# Varying a nanobody against a DUF6455 protein

The target is a DUF6455 domain-containing protein from Xanthobacteraceae.

Target sequence: MRVDTIDERLALFRQMMERAGLDPESTTISEEALMAAAQRCLGCRVGEECRTWLRDVPDHHPPAGFCRNVETFAAWVEQQVSEDLARREQAGSVGTGATGVA

Starting nanobody, numbered sequentially along the chain: QLQLQESGPGLVKPSETLSLTCTVSGGSSRLIFYAWGWIRQPPGKGLEWIGHIYFNGTTNYNPSLENRVTISVDTSKNQFSLKLSSVTAADTAVYYCARENDDISHGSYEVVRGQGTLVTVSS

The structures and binding effects described here, however plausible, are computed predictions and have not been measured.

## Step 1: Asn56Gly

Q: Weaker or stronger: the binder with Asn56Gly?

A: Predicted to be far weaker, so the starting design stays. The binder's Asn56, in CDR2, only grazes target Gln39 and Leu42, yet the glycine variant has no reliable bound pose. Such light contacts do not explain the loss; asparagine may help shape the loop.

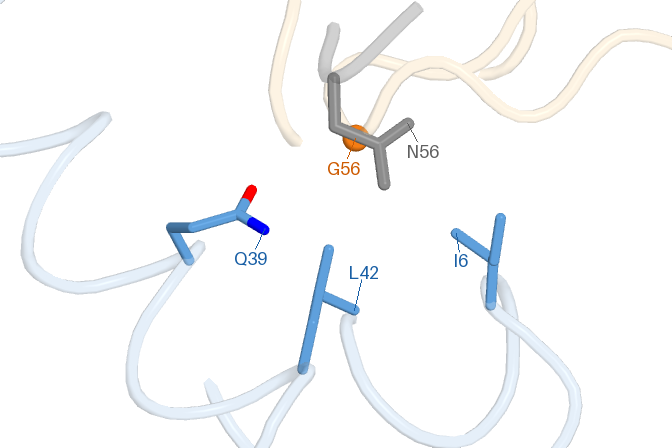
Asn56Gly laid onto the earlier design's pose, with the old side chain gray, the new residue orange and target Ile6, Gln39 and Leu42 blue. Each close-up shows one of several predicted models, with close polar atoms joined by dashes; a bond that most other predictions lack is treated as absent in the text.

## Step 2: Ile32Leu and Phe33Leu

Q: Verdict on Ile32Leu with Phe33Leu?

A: Detrimental in the prediction, and the pair is dropped. In CDR1, Ile32 rests against target Leu34 and Met35, while Phe33 nestles among target Phe13, Arg14, Met17, Pro24 and Leu34. The leucines keep the hydrophobic character but change the shape, and the variant cannot be placed with confidence. This step alone cannot assign the blame.

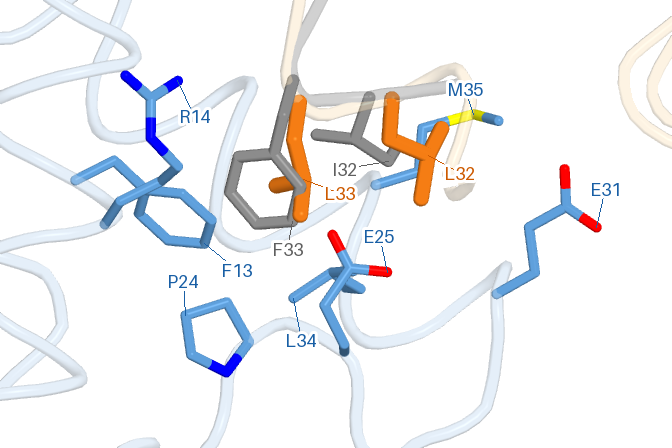
Ile32Leu and Phe33Leu with target Phe13, Arg14, Pro24, Leu34 and Met35.

## Step 3: Ser28Asp

Q: Does Ser28Asp confer improved recognition of the target?

A: No; predicted recognition is about the same, and serine stays. The binder's Ser28 only brushes target Glu25. Aspartate puts a second negative charge there, which seems tolerable, perhaps because water screens the repulsion at the interface's edge.

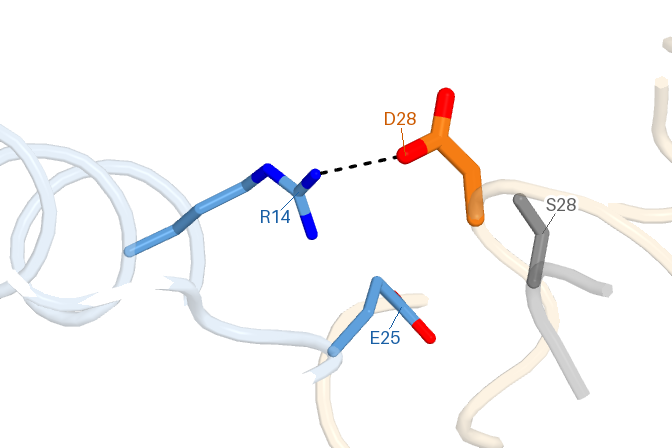
Ser28Asp with target Arg14 and Glu25.

## Step 4: Asn56Leu

Q: Following Asn56Leu, how does the binder compare with the best design so far?

A: It is predicted to bind far worse, so Asn56 stays. The light touch on target Gln39 and Leu42 gives way to an uncertain pose. Since both flexible glycine and greasy leucine fare badly, asparagine's particular geometry or polar amide probably matters.

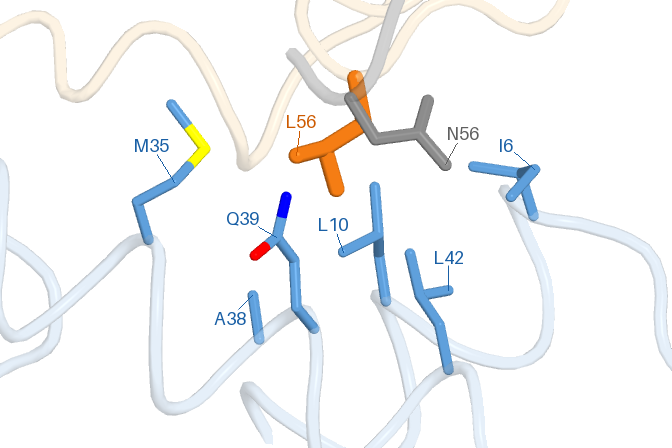
Asn56Leu with target Ile6, Leu10, Met35, Ala38, Gln39 and Leu42.

## Step 5: Asn101Ala and Asp102Tyr

Q: Weaker or stronger: the binder with Asn101Ala and Asp102Tyr?

A: Stronger in the prediction, and both substitutions are carried forward. In CDR3, Asp102 holds a negative charge against target Asp7. Tyrosine removes that charge, lies against target Asp7 and Glu8, and hydrogen-bonds through its backbone to target Arg14. The binder's Asn101 has no steady contact, while Ala101 just reaches that arginine.

Target Arg14 also gains a backbone hydrogen bond from binder Phe33 and packing from binder Tyr34. Binder Ile104 moves from target Glu8 toward Leu12, while binder Phe55 and Thr75 lose touch with target Leu10 and Met35, respectively. Relief of repulsion is a likely reason for the gain, though neither substitution is tested alone.

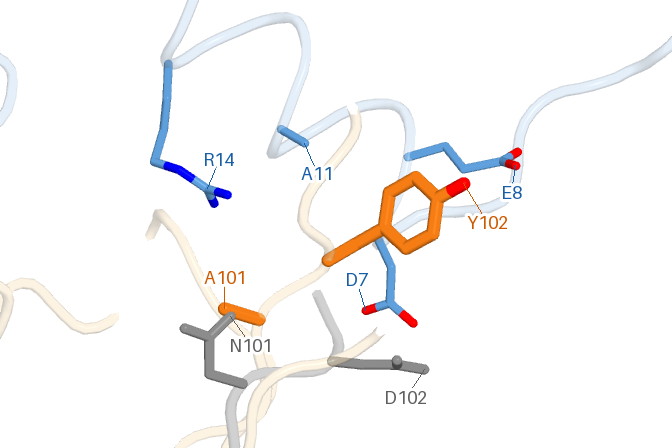
Asn101Ala and Asp102Tyr with target Asp7, Glu8, Ala11 and Arg14.

## Step 6: His106Thr

Q: Verdict on His106Thr?

A: Neutral, as computed, so the step 5 design stands. Neither histidine nor threonine at this CDR3 position keeps a steady contact with the target, which probably explains the indifference.

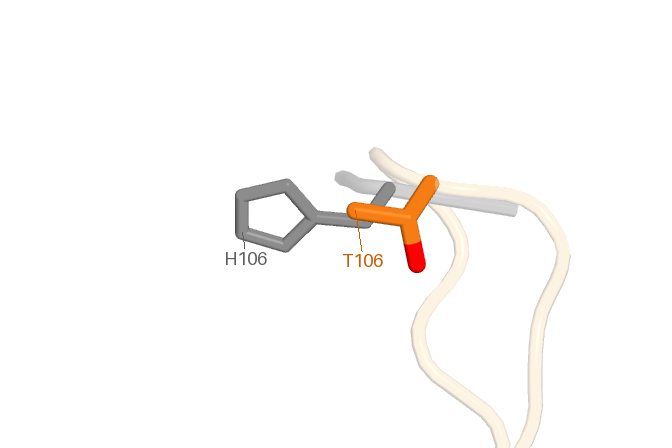
His106Thr, with no target residue near enough to draw.

## Step 7: Ile32Lys

Q: Does Ile32Lys confer improved recognition of the target?

A: No, predicted recognition worsens sharply, and isoleucine stays. The binder's Ile32 covers hydrophobic Leu34 and Met35 on a target helix, whereas lysine yields no dependable pose. A long, charged side chain is probably a poor match for this oily patch.

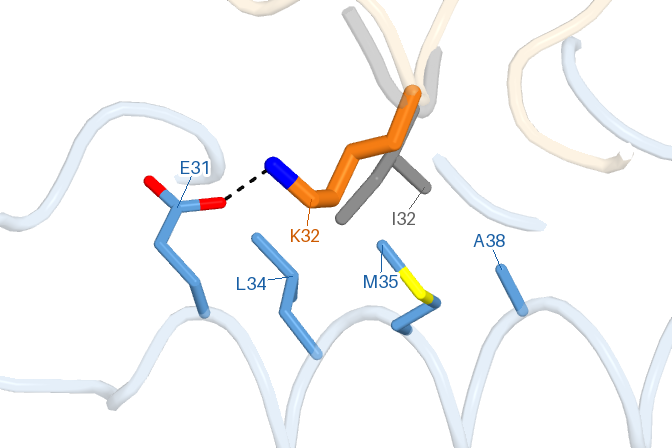
Ile32Lys with target Glu31, Leu34, Met35 and Ala38.

## Step 8: Ile32Asp and Ile104Tyr

Q: Following Ile32Asp and Ile104Tyr, how does the binder compare with the best design so far?

A: It binds worse in the model, and neither is kept. The binder's Asp32 still touches target Leu34 and Met35 but brings a like charge near target Glu31. Binder Tyr104 keeps isoleucine's contacts with target Ala11 and Leu12 and reaches Glu8 and Arg51, hydrogen-bonding to the arginine and the glutamate's backbone. The backbone of binder Ser28 also bonds to target Glu25. The cost at position 32 may outweigh these additions, but tyrosine's own effect is unknown.

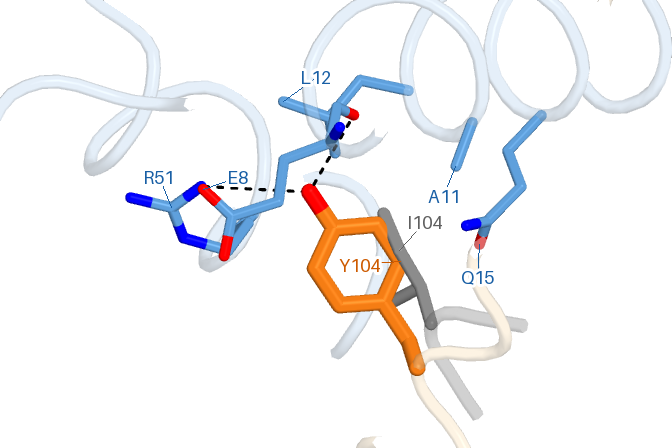
Ile104Tyr with target Glu8, Ala11, Leu12, Gln15 and Arg51.

## Step 9: Ala35Ser

Q: Weaker or stronger: the binder with Ala35Ser?

A: Neither, by prediction, so alanine stays. Serine turns a glancing contact with target Asp7 into a hydrogen bond, and binder Ile104 regains contact with target Glu8. The new bond may only repay the cost of pulling polar groups away from water.

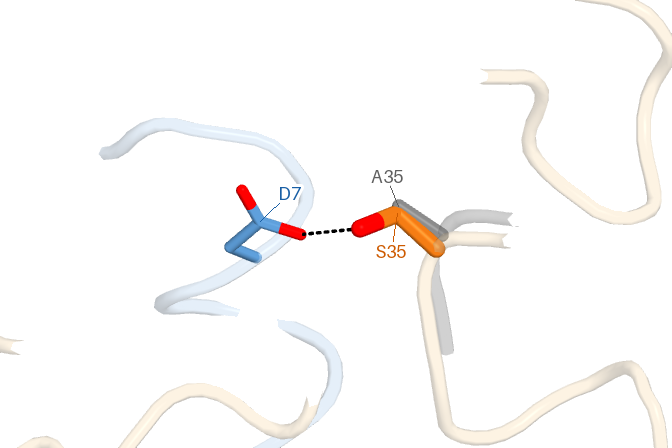
Ala35Ser with target Asp7.

## Step 10: Phe33Asp and Ile104Met

Q: Verdict on Phe33Asp with Ile104Met?

A: Predicted to be highly detrimental, and both are dropped. Beforehand, binder Phe33 fills a largely hydrophobic site around target Phe13, Pro24 and Leu34, and binder Ile104 lies on target Ala11 and Leu12. Afterward, no convincing pose emerges. Burying aspartate's charge is the likelier culprit, though methionine may contribute.

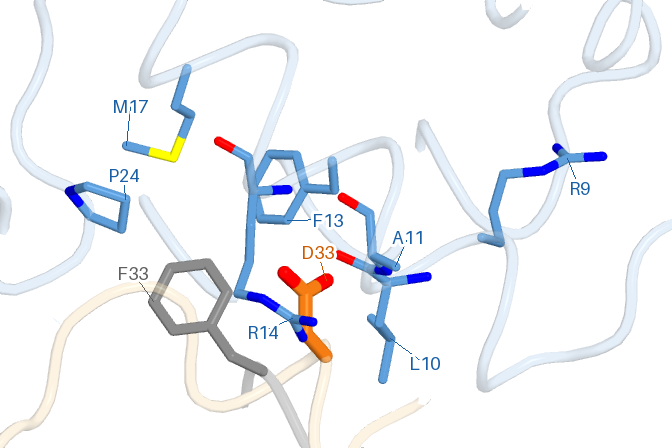
Phe33Asp laid onto the earlier design's pose, with target Phe13, Arg14, Met17 and Pro24.

## Step 11: Ser29Asn and Arg30Gly

Q: Do Ser29Asn and Arg30Gly confer improved recognition of the target?

A: No, modelled recognition worsens, and the pair is set aside. The binder's Arg30 lies against target Glu25 and Leu34, hydrogen-bonds to the backbone of target Ser26 and Ile29, and forms a salt bridge with target Glu31. Glycine merely skims that last residue. Binder Asn29 keeps serine's backbone bond to target Glu25, adding packing there and bonds to the target backbone at Glu25 and Ser26. Lost bulk or extra flexibility at position 30 could be responsible, but the substitutions are not separated.

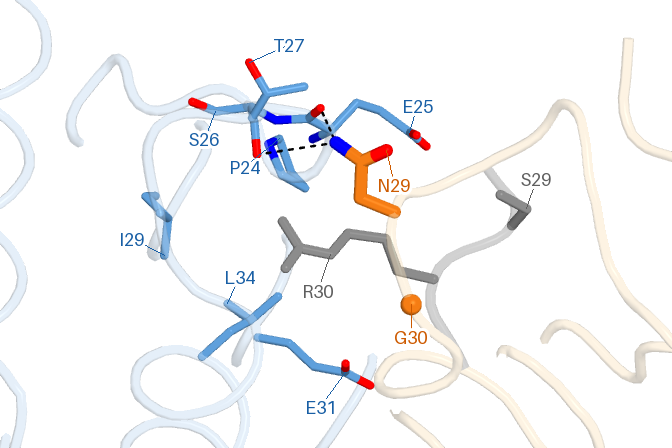
Ser29Asn and Arg30Gly with target Glu25, Ser26, Ile29, Glu31 and Leu34.

## Step 12: Ser29Lys and Tyr102Arg

Q: Following Ser29Lys and Tyr102Arg, how does the binder compare with the best design so far?

A: It is expected to bind comparably, and neither is adopted. Binder Lys29 keeps the backbone bond to target Glu25. Binder Arg102 keeps its own to target Arg14, and trades packing on target Glu8 for a salt bridge with Asp7. That aspartate, however, loses a hydrogen bond from binder Tyr54 and contact with binder Tyr109, so gains and losses may cancel.

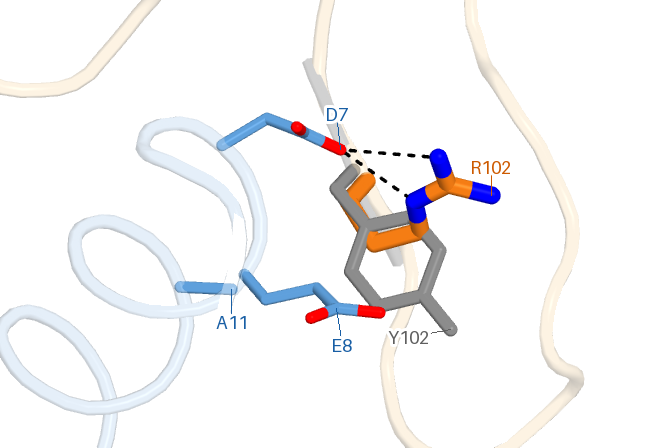
Tyr102Arg with target Asp7, Glu8 and Ala11.

## Step 13: Thr58His

Q: Weaker or stronger: the binder with Thr58His?

A: Neither, as modelled, so threonine stays. Both side chains lean on target Ile6 from CDR2, suggesting that this contact tolerates some variation in shape.

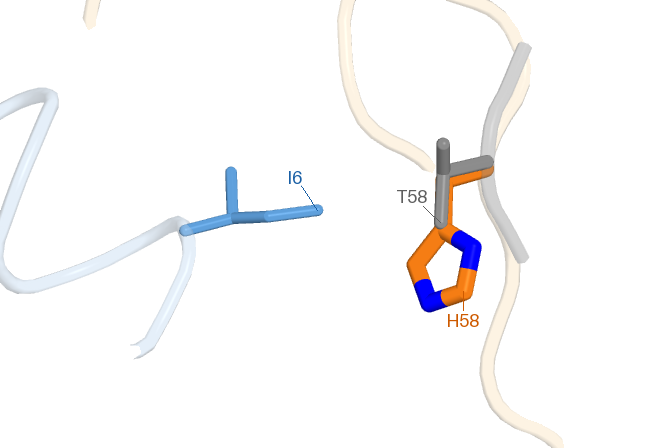
Thr58His with target Ile6.

## Step 14: Ile32Phe and Phe33Leu

Q: Verdict on Ile32Phe with Phe33Leu?

A: Detrimental, as computed, and the pair is not kept. Binder Phe32 touches target Glu31 as well as Leu34 and Met35. Binder Leu33 keeps the backbone bond to target Arg14, but its packing shrinks to target Phe13 and Pro24. Although binder Tyr34 gains a hydrogen bond to target Glu25, binder Arg30 loses its salt bridge and binder Phe55 leaves target Ala38. The bulky ring at position 32 may be displacing its neighbors.

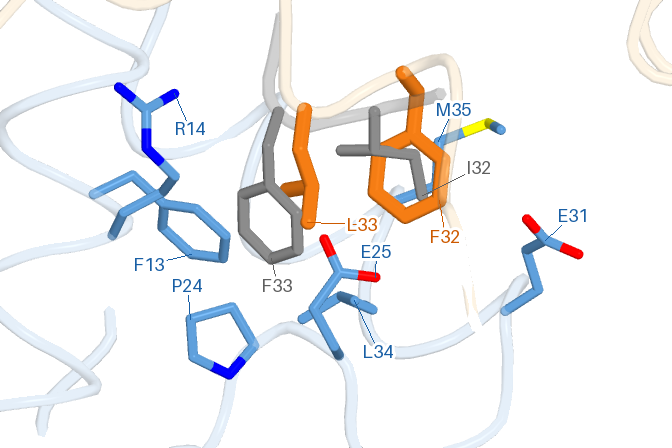
Ile32Phe and Phe33Leu with target Phe13, Arg14, Pro24, Glu31, Leu34 and Met35.

## Step 15: Phe33Leu

Q: Does Phe33Leu alone confer improved recognition of the target?

A: Yes, predicted recognition improves, and this becomes the best design so far. Leucine gives up target Met17 and picks up Glu25, while still sitting against target Phe13, Arg14, Pro24 and Leu34 and keeping the backbone bond to Arg14. Binder Tyr34 also hydrogen-bonds to target Glu25, so the smaller side chain may let CDR1 settle more comfortably. This points to Ile32Phe as the liability in step 14.

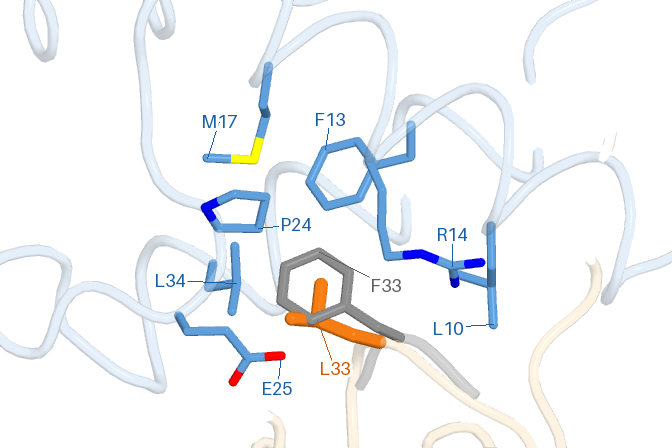
Phe33Leu with target Phe13, Arg14, Met17, Pro24, Glu25 and Leu34.

## Step 16: Ile32Leu

Q: Following Ile32Leu, how does the binder compare with the best design so far?

A: It is predicted to bind worse, so isoleucine stays. Both isomers touch target Glu31, Leu34 and Met35, and binder Arg30 even gains a hydrogen bond to the backbone of target Pro24. The contacts do not explain the loss. Isoleucine branches closer to the backbone, which may suit the local fit or steady the loop.

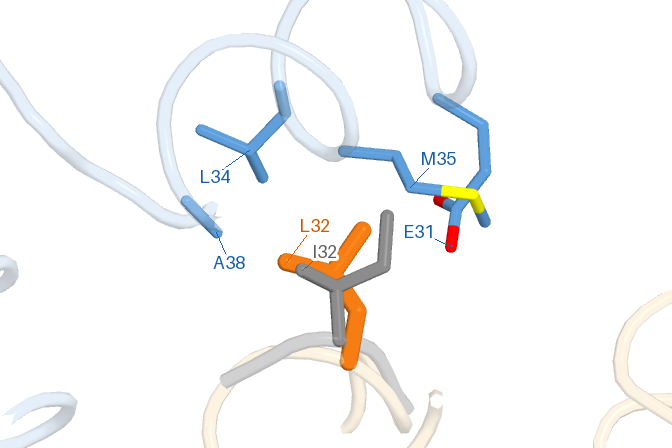
Ile32Leu with target Glu31, Leu34, Met35 and Ala38.

## Step 17: Arg30Leu

Q: Weaker or stronger: the binder with Arg30Leu?

A: Neither, in the prediction, and arginine stays. Of arginine's contacts, leucine retains only the packing against target Glu25. Binder Ser29 loses its bond to that residue, and binder Phe55 leaves target Gln39. In exchange, binder Ser28 meets target Thr27 and framework Thr75 hydrogen-bonds to target Glu31. The salt bridge thus looks replaceable, and its loss alone is unlikely to explain step 11.

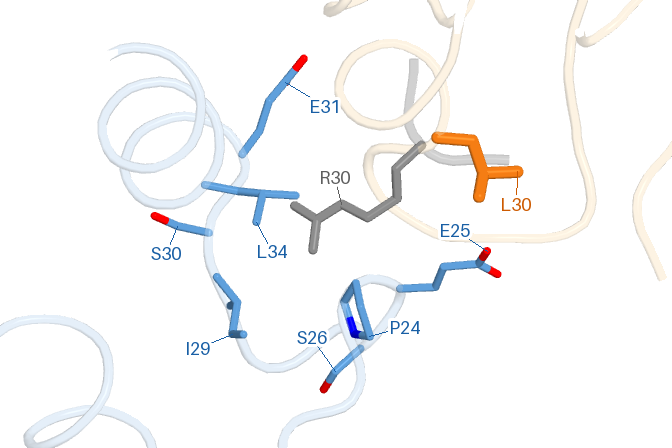
Arg30Leu with target Glu25, Ser26, Ile29, Glu31 and Leu34.

## Step 18: Phe55Trp

Q: Verdict on Phe55Trp?

A: Strongly detrimental in the model, so phenylalanine stays. From CDR2, Phe55 spans target Met35, Ala38, Gln39 and Leu42 along one helix face. Tryptophan holds only Met35, and binder Leu33 loses contact with target Glu25. The larger ring probably cannot seat in the same space.

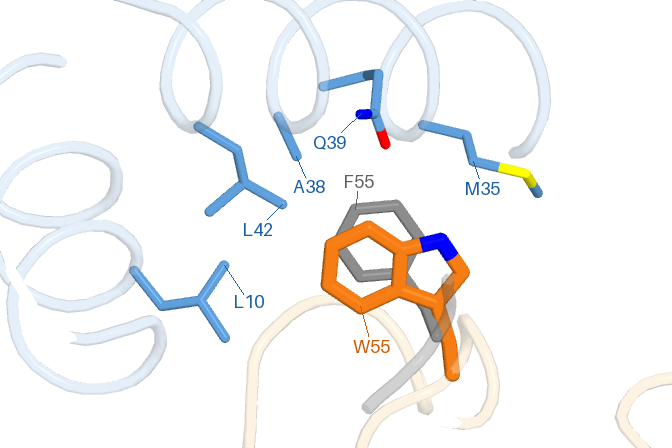
Phe55Trp with target Leu10, Met35, Ala38, Gln39 and Leu42.

## The final design: Phe33Leu, Asn101Ala and Asp102Tyr

The step 15 design ranks best overall. It is predicted to bind far better than the start, with moderate confidence in its modelled interface.

Final sequence: QLQLQESGPGLVKPSETLSLTCTVSGGSSRLILYAWGWIRQPPGKGLEWIGHIYFNGTTNYNPSLENRVTISVDTSKNQFSLKLSSVTAADTAVYYCAREAYDISHGSYEVVRGQGTLVTVSS

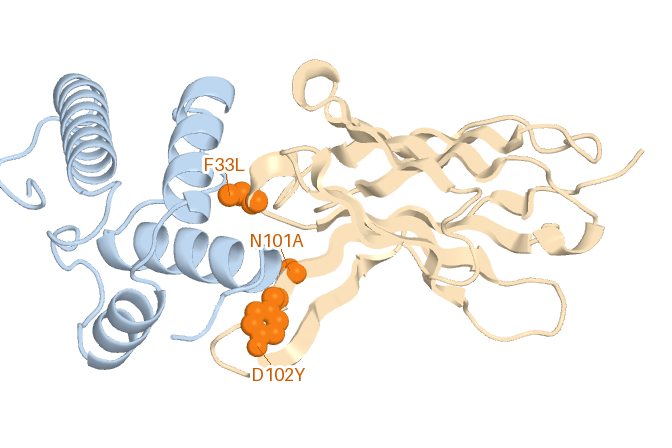
The final complex, with the target pale blue, the binder pale orange and the Phe33Leu, Asn101Ala and Asp102Tyr side chains as orange spheres.

## What this target wants from a binder

The predictions favor closely fitted hydrophobic side chains: binder Ile32 on target Leu34 and Met35, binder Leu33 among target Phe13, Arg14 and Pro24, and binder Phe55 along the target helix from Met35 to Leu42. They also favor Asn56 in the binder, despite its sparse contacts.

Near the target's acidic Asp7 and Glu8, they favor tyrosine at binder position 102, tested together with Ala101; arginine also appears acceptable at 102. Binder Tyr54 and Tyr109 hydrogen-bond to target Asp7, and binder Tyr34 to target Glu25, though none is varied here. Binder position 30 accepts arginine or leucine, and positions 28, 35, 58 and 106 tolerate the substitutions tried.

In the binder, the predictions argue against replacing Ile32 or Asn56 and against enlarging Phe55. Paired substitutions suggest, less directly, avoiding glycine at position 30 and aspartate at 33 or 102.